Interviewer: The target is a bacterial pyridoxamine 5'-phosphate oxidase family protein, with the sequence: MANDARGSIVLTADMRAVIRSAHLCFAATVTPEGLPNLSPKGTIRIWDDHRVFFLDIASPGTRANLAVHPWMELNVVDQLSRRGYRFFGHSTLHASGEIFERAVRIVVGDEKARYPVQSVVLLEVHRAAPLISPGYWHVADESAMRAQWRERRVALERDFEDHLKLQGVFRVDR

The starting minibinder is: MSSSRPLTPEEREEKRRLLALARAKIRELKARANNADGERVLAWAQEELAAAEASNDLEEVRAFKNPLFEVFWEYSYENAWR

Designer: All structures and outcomes here are computed predictions, and none has been tested in an experiment.

Interviewer: What happens with R40K/P67K?

Designer: R40, in the binder's second helix, hydrogen-bonds to target Q118 and the backbone of I57 and P116. P67, in the third helix, rests against target A113 and Y115. The mutant underperforms in silico, so the starting design remains the baseline. Neither lysine can be placed reliably. Lysine may be unable to reproduce arginine's spread of hydrogen bonds, but either replacement could be responsible.

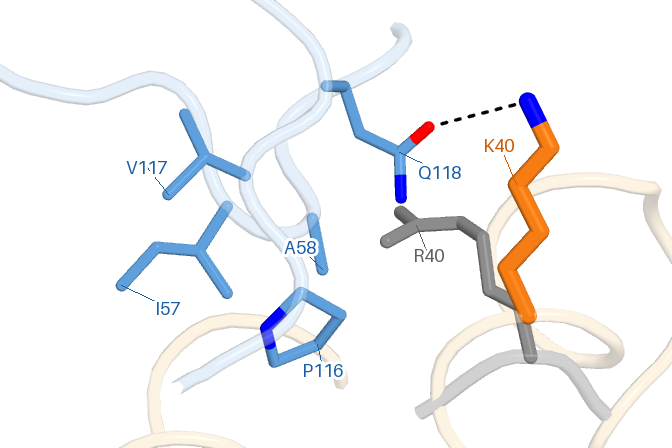
R40K near target I57, P116 and Q118, with the old side chain gray, the new one orange and target residues blue. The close-ups each come from a single predicted structure, whose polar contacts are dashed; the discussion ignores those that don't recur across predictions.

Interviewer: And E48L, in the second helix?

Designer: E48 makes no lasting contact with the target. Computed binding goes down. Leucine finds no partner either, while binder E70 and E74 lose close contact with target Y115 and K41, respectively. Those indirect shifts offer no clear explanation.

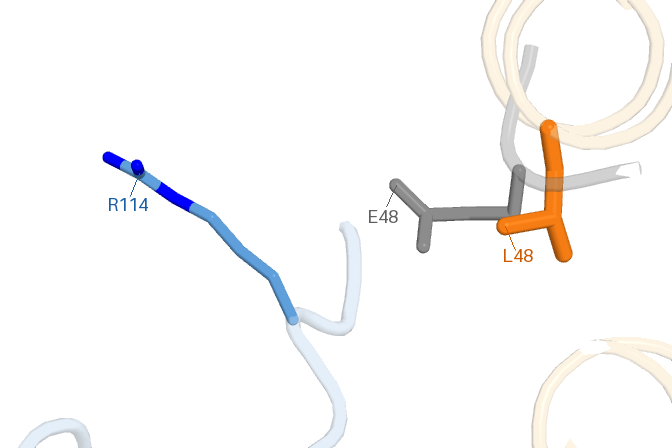
E48L beside target R114.

Interviewer: What about W73Y?

Designer: W73, in the third helix, lies against target L24 and P40. Predicted binding is about the same, and the baseline stays. The smaller tyrosine holds neither contact, which suggests that this nonpolar patch contributes little.

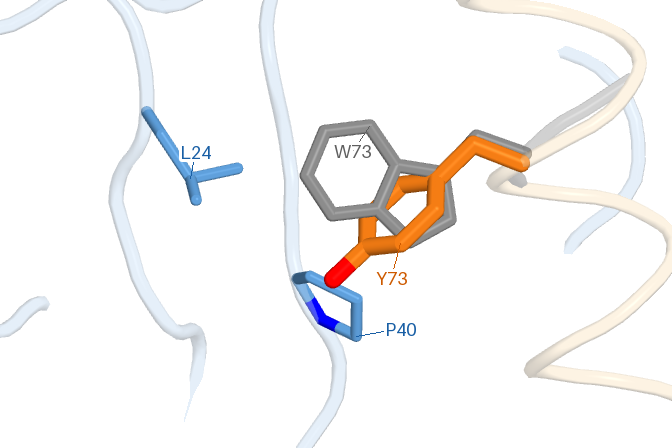
W73Y with target L24 and P40.

Interviewer: How does L21Y/E74Y fare?

Designer: L21, in the first helix, has no regular target partner. E74, in the third, forms a salt bridge with target K41 and hydrogen-bonds to the S59 side chain and the backbone of I57, A58 and S59. The pair is expected to hurt badly. The modelled binding arrangement becomes uncertain. A bulky ring probably cannot replace a carboxylate nestled against that loop, though L21Y may share the blame.

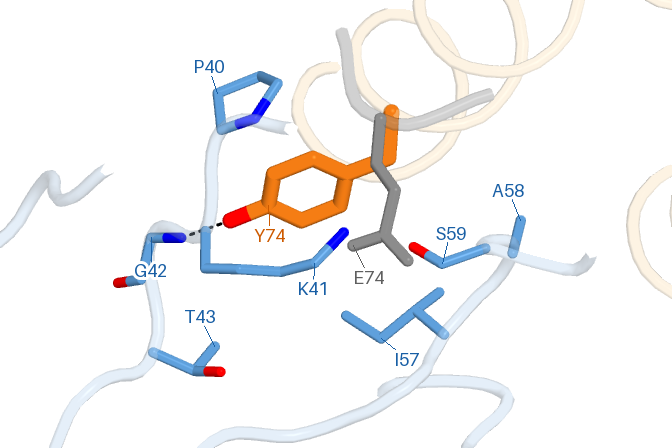
E74Y near target K41, I57, A58 and S59.

Interviewer: What does V71P do?

Designer: V71, in the third helix, makes nonpolar contact with target I57 and P116. Computed binding drops sharply. No dependable placement emerges. Proline lacks the backbone NH that a helix needs, so it may distort this stretch of the binding surface.

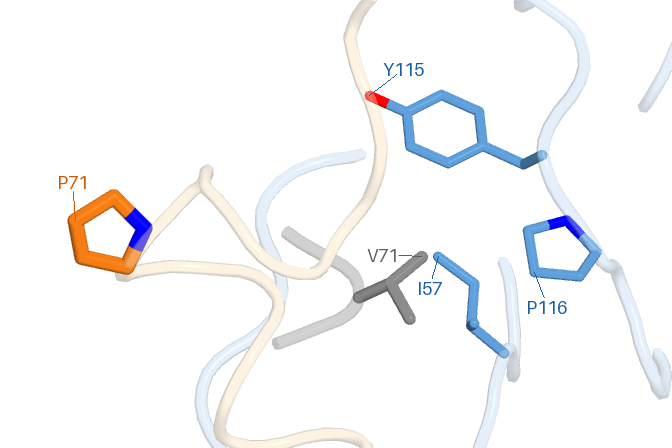
V71P laid onto the earlier design's pose, with target I57, Y115 and P116.

Interviewer: And W44F?

Designer: W44, in the second helix, leans on target P116 and hydrogen-bonds to the backbone of R114. This replacement is predicted to diminish binding. Phenylalanine touches target R114, Y115 and P116 but has no ring NH to donate, and the missing hydrogen bond is a likely cause.

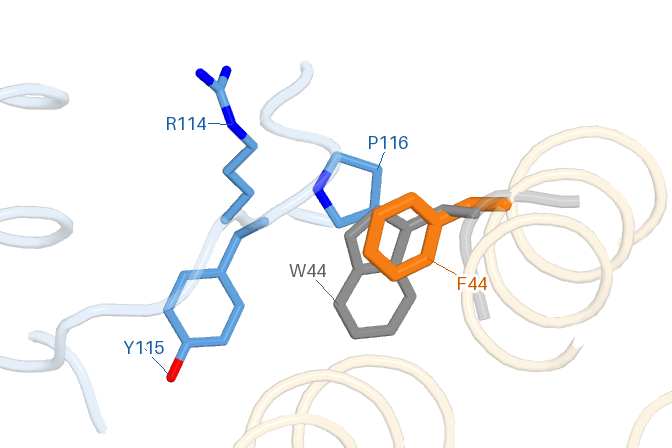
W44F with target R114, Y115 and P116.

Interviewer: What about V41A, in the same helix?

Designer: V41 only grazes target I57, A58 and P116. The mutant underperforms in silico. Alanine falls out of contact, and binder R40 and W44 lose their hydrogen bonds to the target backbone. Valine may fill space that keeps those neighbors in position.

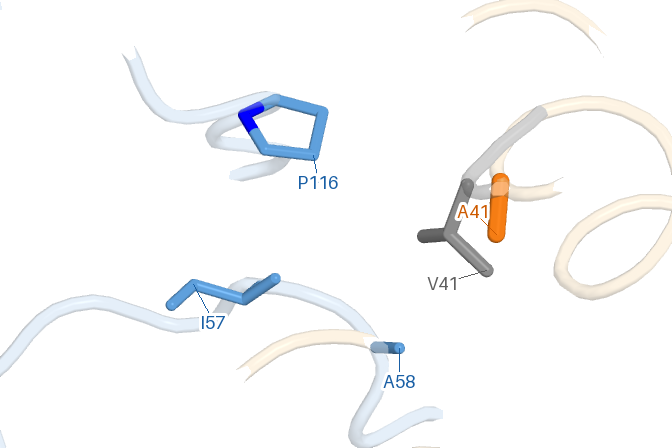
V41A near target I57, A58 and P116.

Interviewer: How does R40H fare?

Designer: It replaces the arginine that links target I57, P116 and Q118, and it is expected to hurt. Histidine's position at the interface is unclear. Being shorter, with fewer hydrogen-bond donors, it probably cannot span those partners.

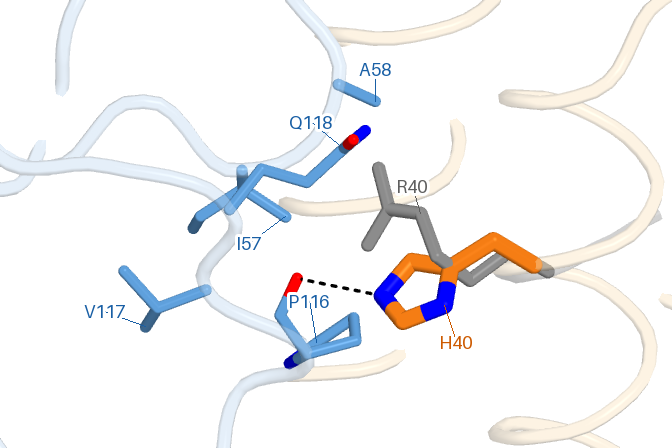
R40H near target I57, P116 and Q118.

Interviewer: And E78D, in the third helix?

Designer: E78 forms a salt bridge with target K41 and hydrogen-bonds to S39, S59, T62 and the backbone of G61 and T62. Computed binding goes up, making this mutant the baseline. Aspartate keeps all of those bonds except the one to S59, and nestles against target S59, G61 and T62. Binder Y75 also gains a backbone hydrogen bond with target A58 and a contact with P60. The shorter acid may let the binder sit closer while still satisfying the backbone NH groups at the start of a target helix.

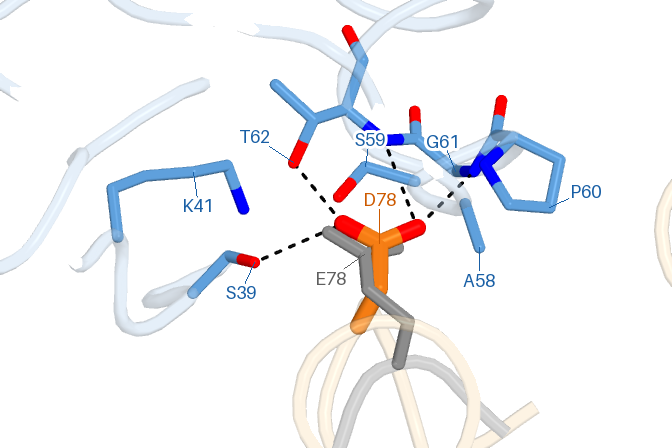
E78D with target S39, K41, S59, G61 and T62.

Interviewer: What does Y77S do on that background?

Designer: Y77, next door in the binder, rests on target P40. The replacement is predicted to boost binding and is carried forward. Serine still touches P40, and binder E74 picks up contact with target S59, including a backbone hydrogen bond. Removing the ring perhaps lets the helix settle against that loop.

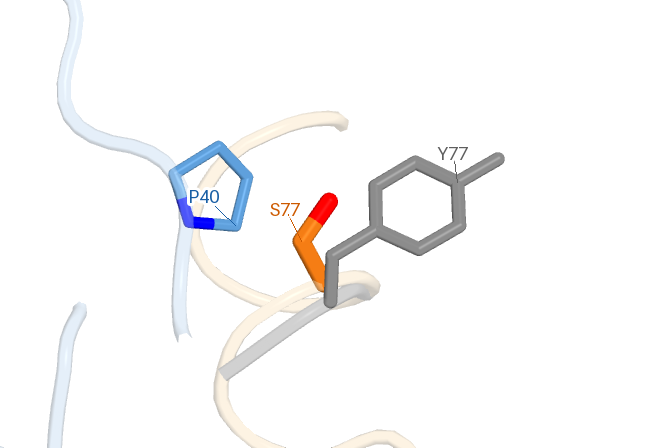
Y77S beside target P40.

Interviewer: What about A51R/E70Y?

Designer: A51, in the second helix, has no consistent target contact, while E70, in the third, lies against target Y115. Computed binding is essentially unchanged, so neither replacement is kept. Y70 reaches target G42, T43 and I57, hydrogen-bonding to the G42 backbone, while R51 approaches the similarly charged target R114. Their effects might cancel, or both might be minor.

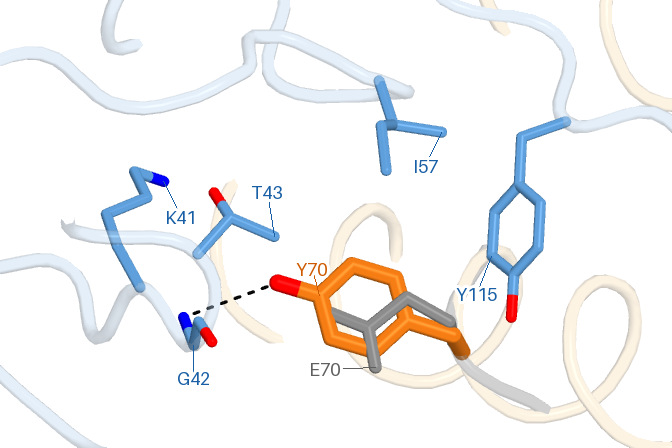
E70Y with target G42, T43, I57 and Y115.

Interviewer: And E74S?

Designer: In the baseline, E74 hydrogen-bonds along target I57, A58 and S59, despite lying near the negative D56. This mutant underperforms by a wide margin in silico. Serine keeps bonds to A58 and S59 but loses I57 and the S59 backbone. Glutamate's reach and its two accepting oxygens seem to matter more than any repulsion from D56.

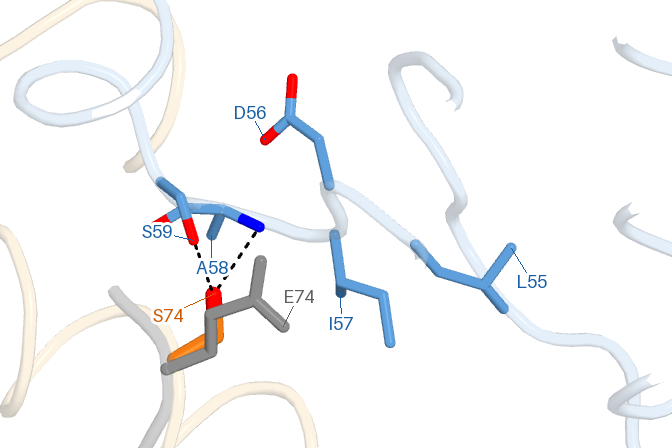
E74S with target D56, I57, A58 and S59.

Interviewer: How does A51R/P67A fare?

Designer: A51 still has no stable partner, and P67 sits against target A113 and Y115. The mutant outperforms the baseline in silico and takes its place. A67 retains the Y115 contact, and R51 lies against target R114 despite their matching charges. Binder E48 now touches R114 too, E70 hydrogen-bonds to target Y115, and V71 regains target I57. Alanine may give a more regular helix than proline, but neither replacement appears alone, so the credit stays with the pair.

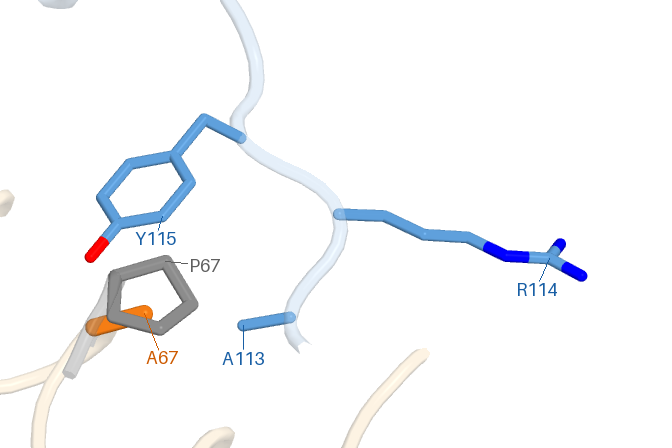
P67A with target A113, R114 and Y115.

Interviewer: What about D37Q, in the second helix?

Designer: D37 touches target P60 and forms a salt bridge with R63. Computed binding goes down. Glutamine hydrogen-bonds to target R63 and Q118, but the charge pairing is gone. Binder R40 also loses its bond to target I57, and Y75 leaves target A58 and P60. The short acid apparently suits this corner better.

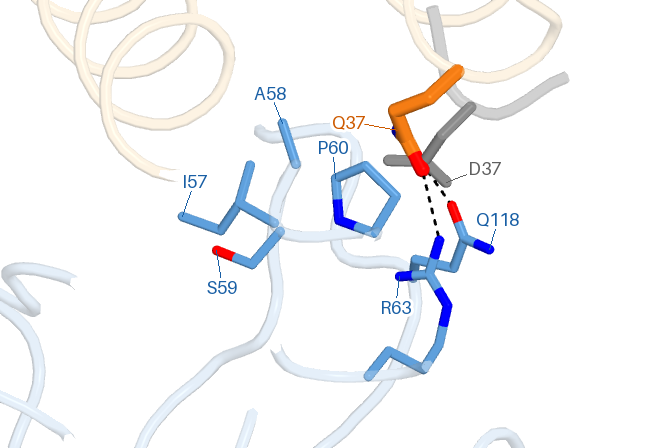
D37Q with target A58, P60, R63 and Q118.

Interviewer: And W44M?

Designer: W44 now lies against target R114 and P116, still bonded to the R114 backbone. Methionine is predicted to diminish binding severely. Where it would sit is unresolved. Phenylalanine lacked only the donor, whereas methionine also lacks a flat ring, so both features probably count.

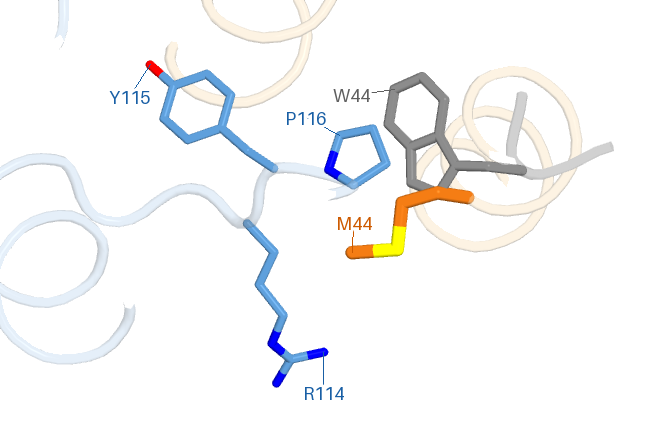
W44M near target R114, Y115 and P116.

Interviewer: What happens with R40S/Y75W?

Designer: R40 bonds to target I57, P116 and Q118, while Y75, in the third helix, contacts target A58 and P60. Computed binding falls steeply. Serine merely brushes Q118, and tryptophan keeps only A58. Losing arginine's hydrogen bonds is a plausible cause, consistent with R40H, though Y75W may contribute.

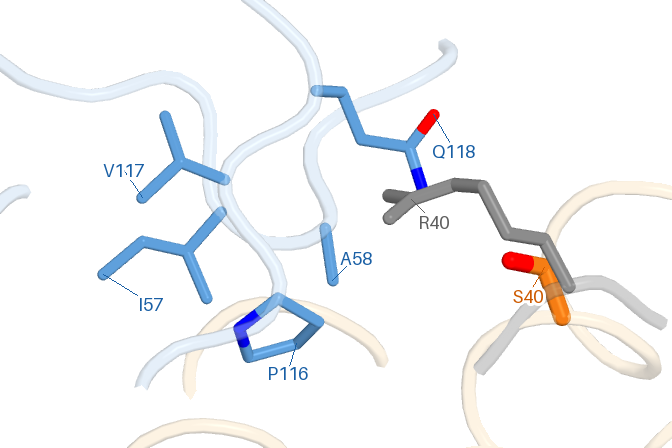
R40S near target I57, P116 and Q118.

Interviewer: Which design comes out best overall?

Designer: The one carrying A51R/P67A/Y77S/E78D. It far outperforms the starting design in silico, and its predicted interface is confident. Its sequence is: MSSSRPLTPEEREEKRRLLALARAKIRELKARANNADGERVLAWAQEELARAEASNDLEEVRAFKNALFEVFWEYSSDNAWR

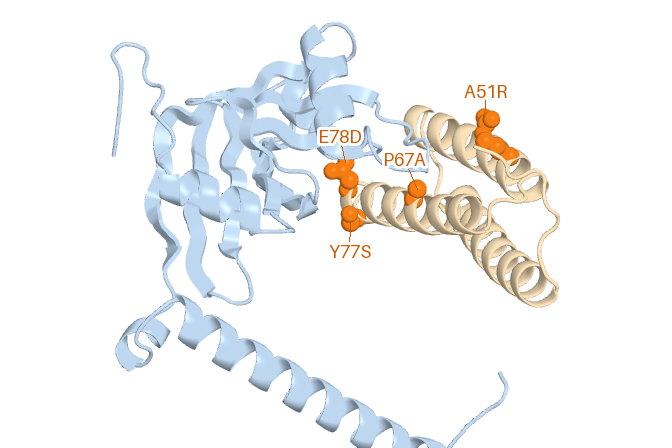
The final complex, with the target pale blue, the binder pale orange and side chains that differ from the start as orange spheres.

Interviewer: What does this target want from a binder?

Designer: The predictions favor side chains on the second and third helices that hydrogen-bond to the target's exposed backbone. That means arginine at binder position 40 for target I57 and P116, tryptophan at 44 for R114, and glutamate at 74 for I57 through S59. Aspartate is favored at 78, where it meets target G61, T62 and K41, and at 37, opposite target R63.

Around these, the predictions favor valines at binder positions 41 and 71, by target I57 and P116, a small serine at 77, and alanine at 67 together with arginine at 51. Position 73 tolerates tyrosine. They argue against shortening the side chains at 40, 41 or 74, giving up the tryptophan at 44, neutralizing 37, putting leucine at 48, or placing proline at 71.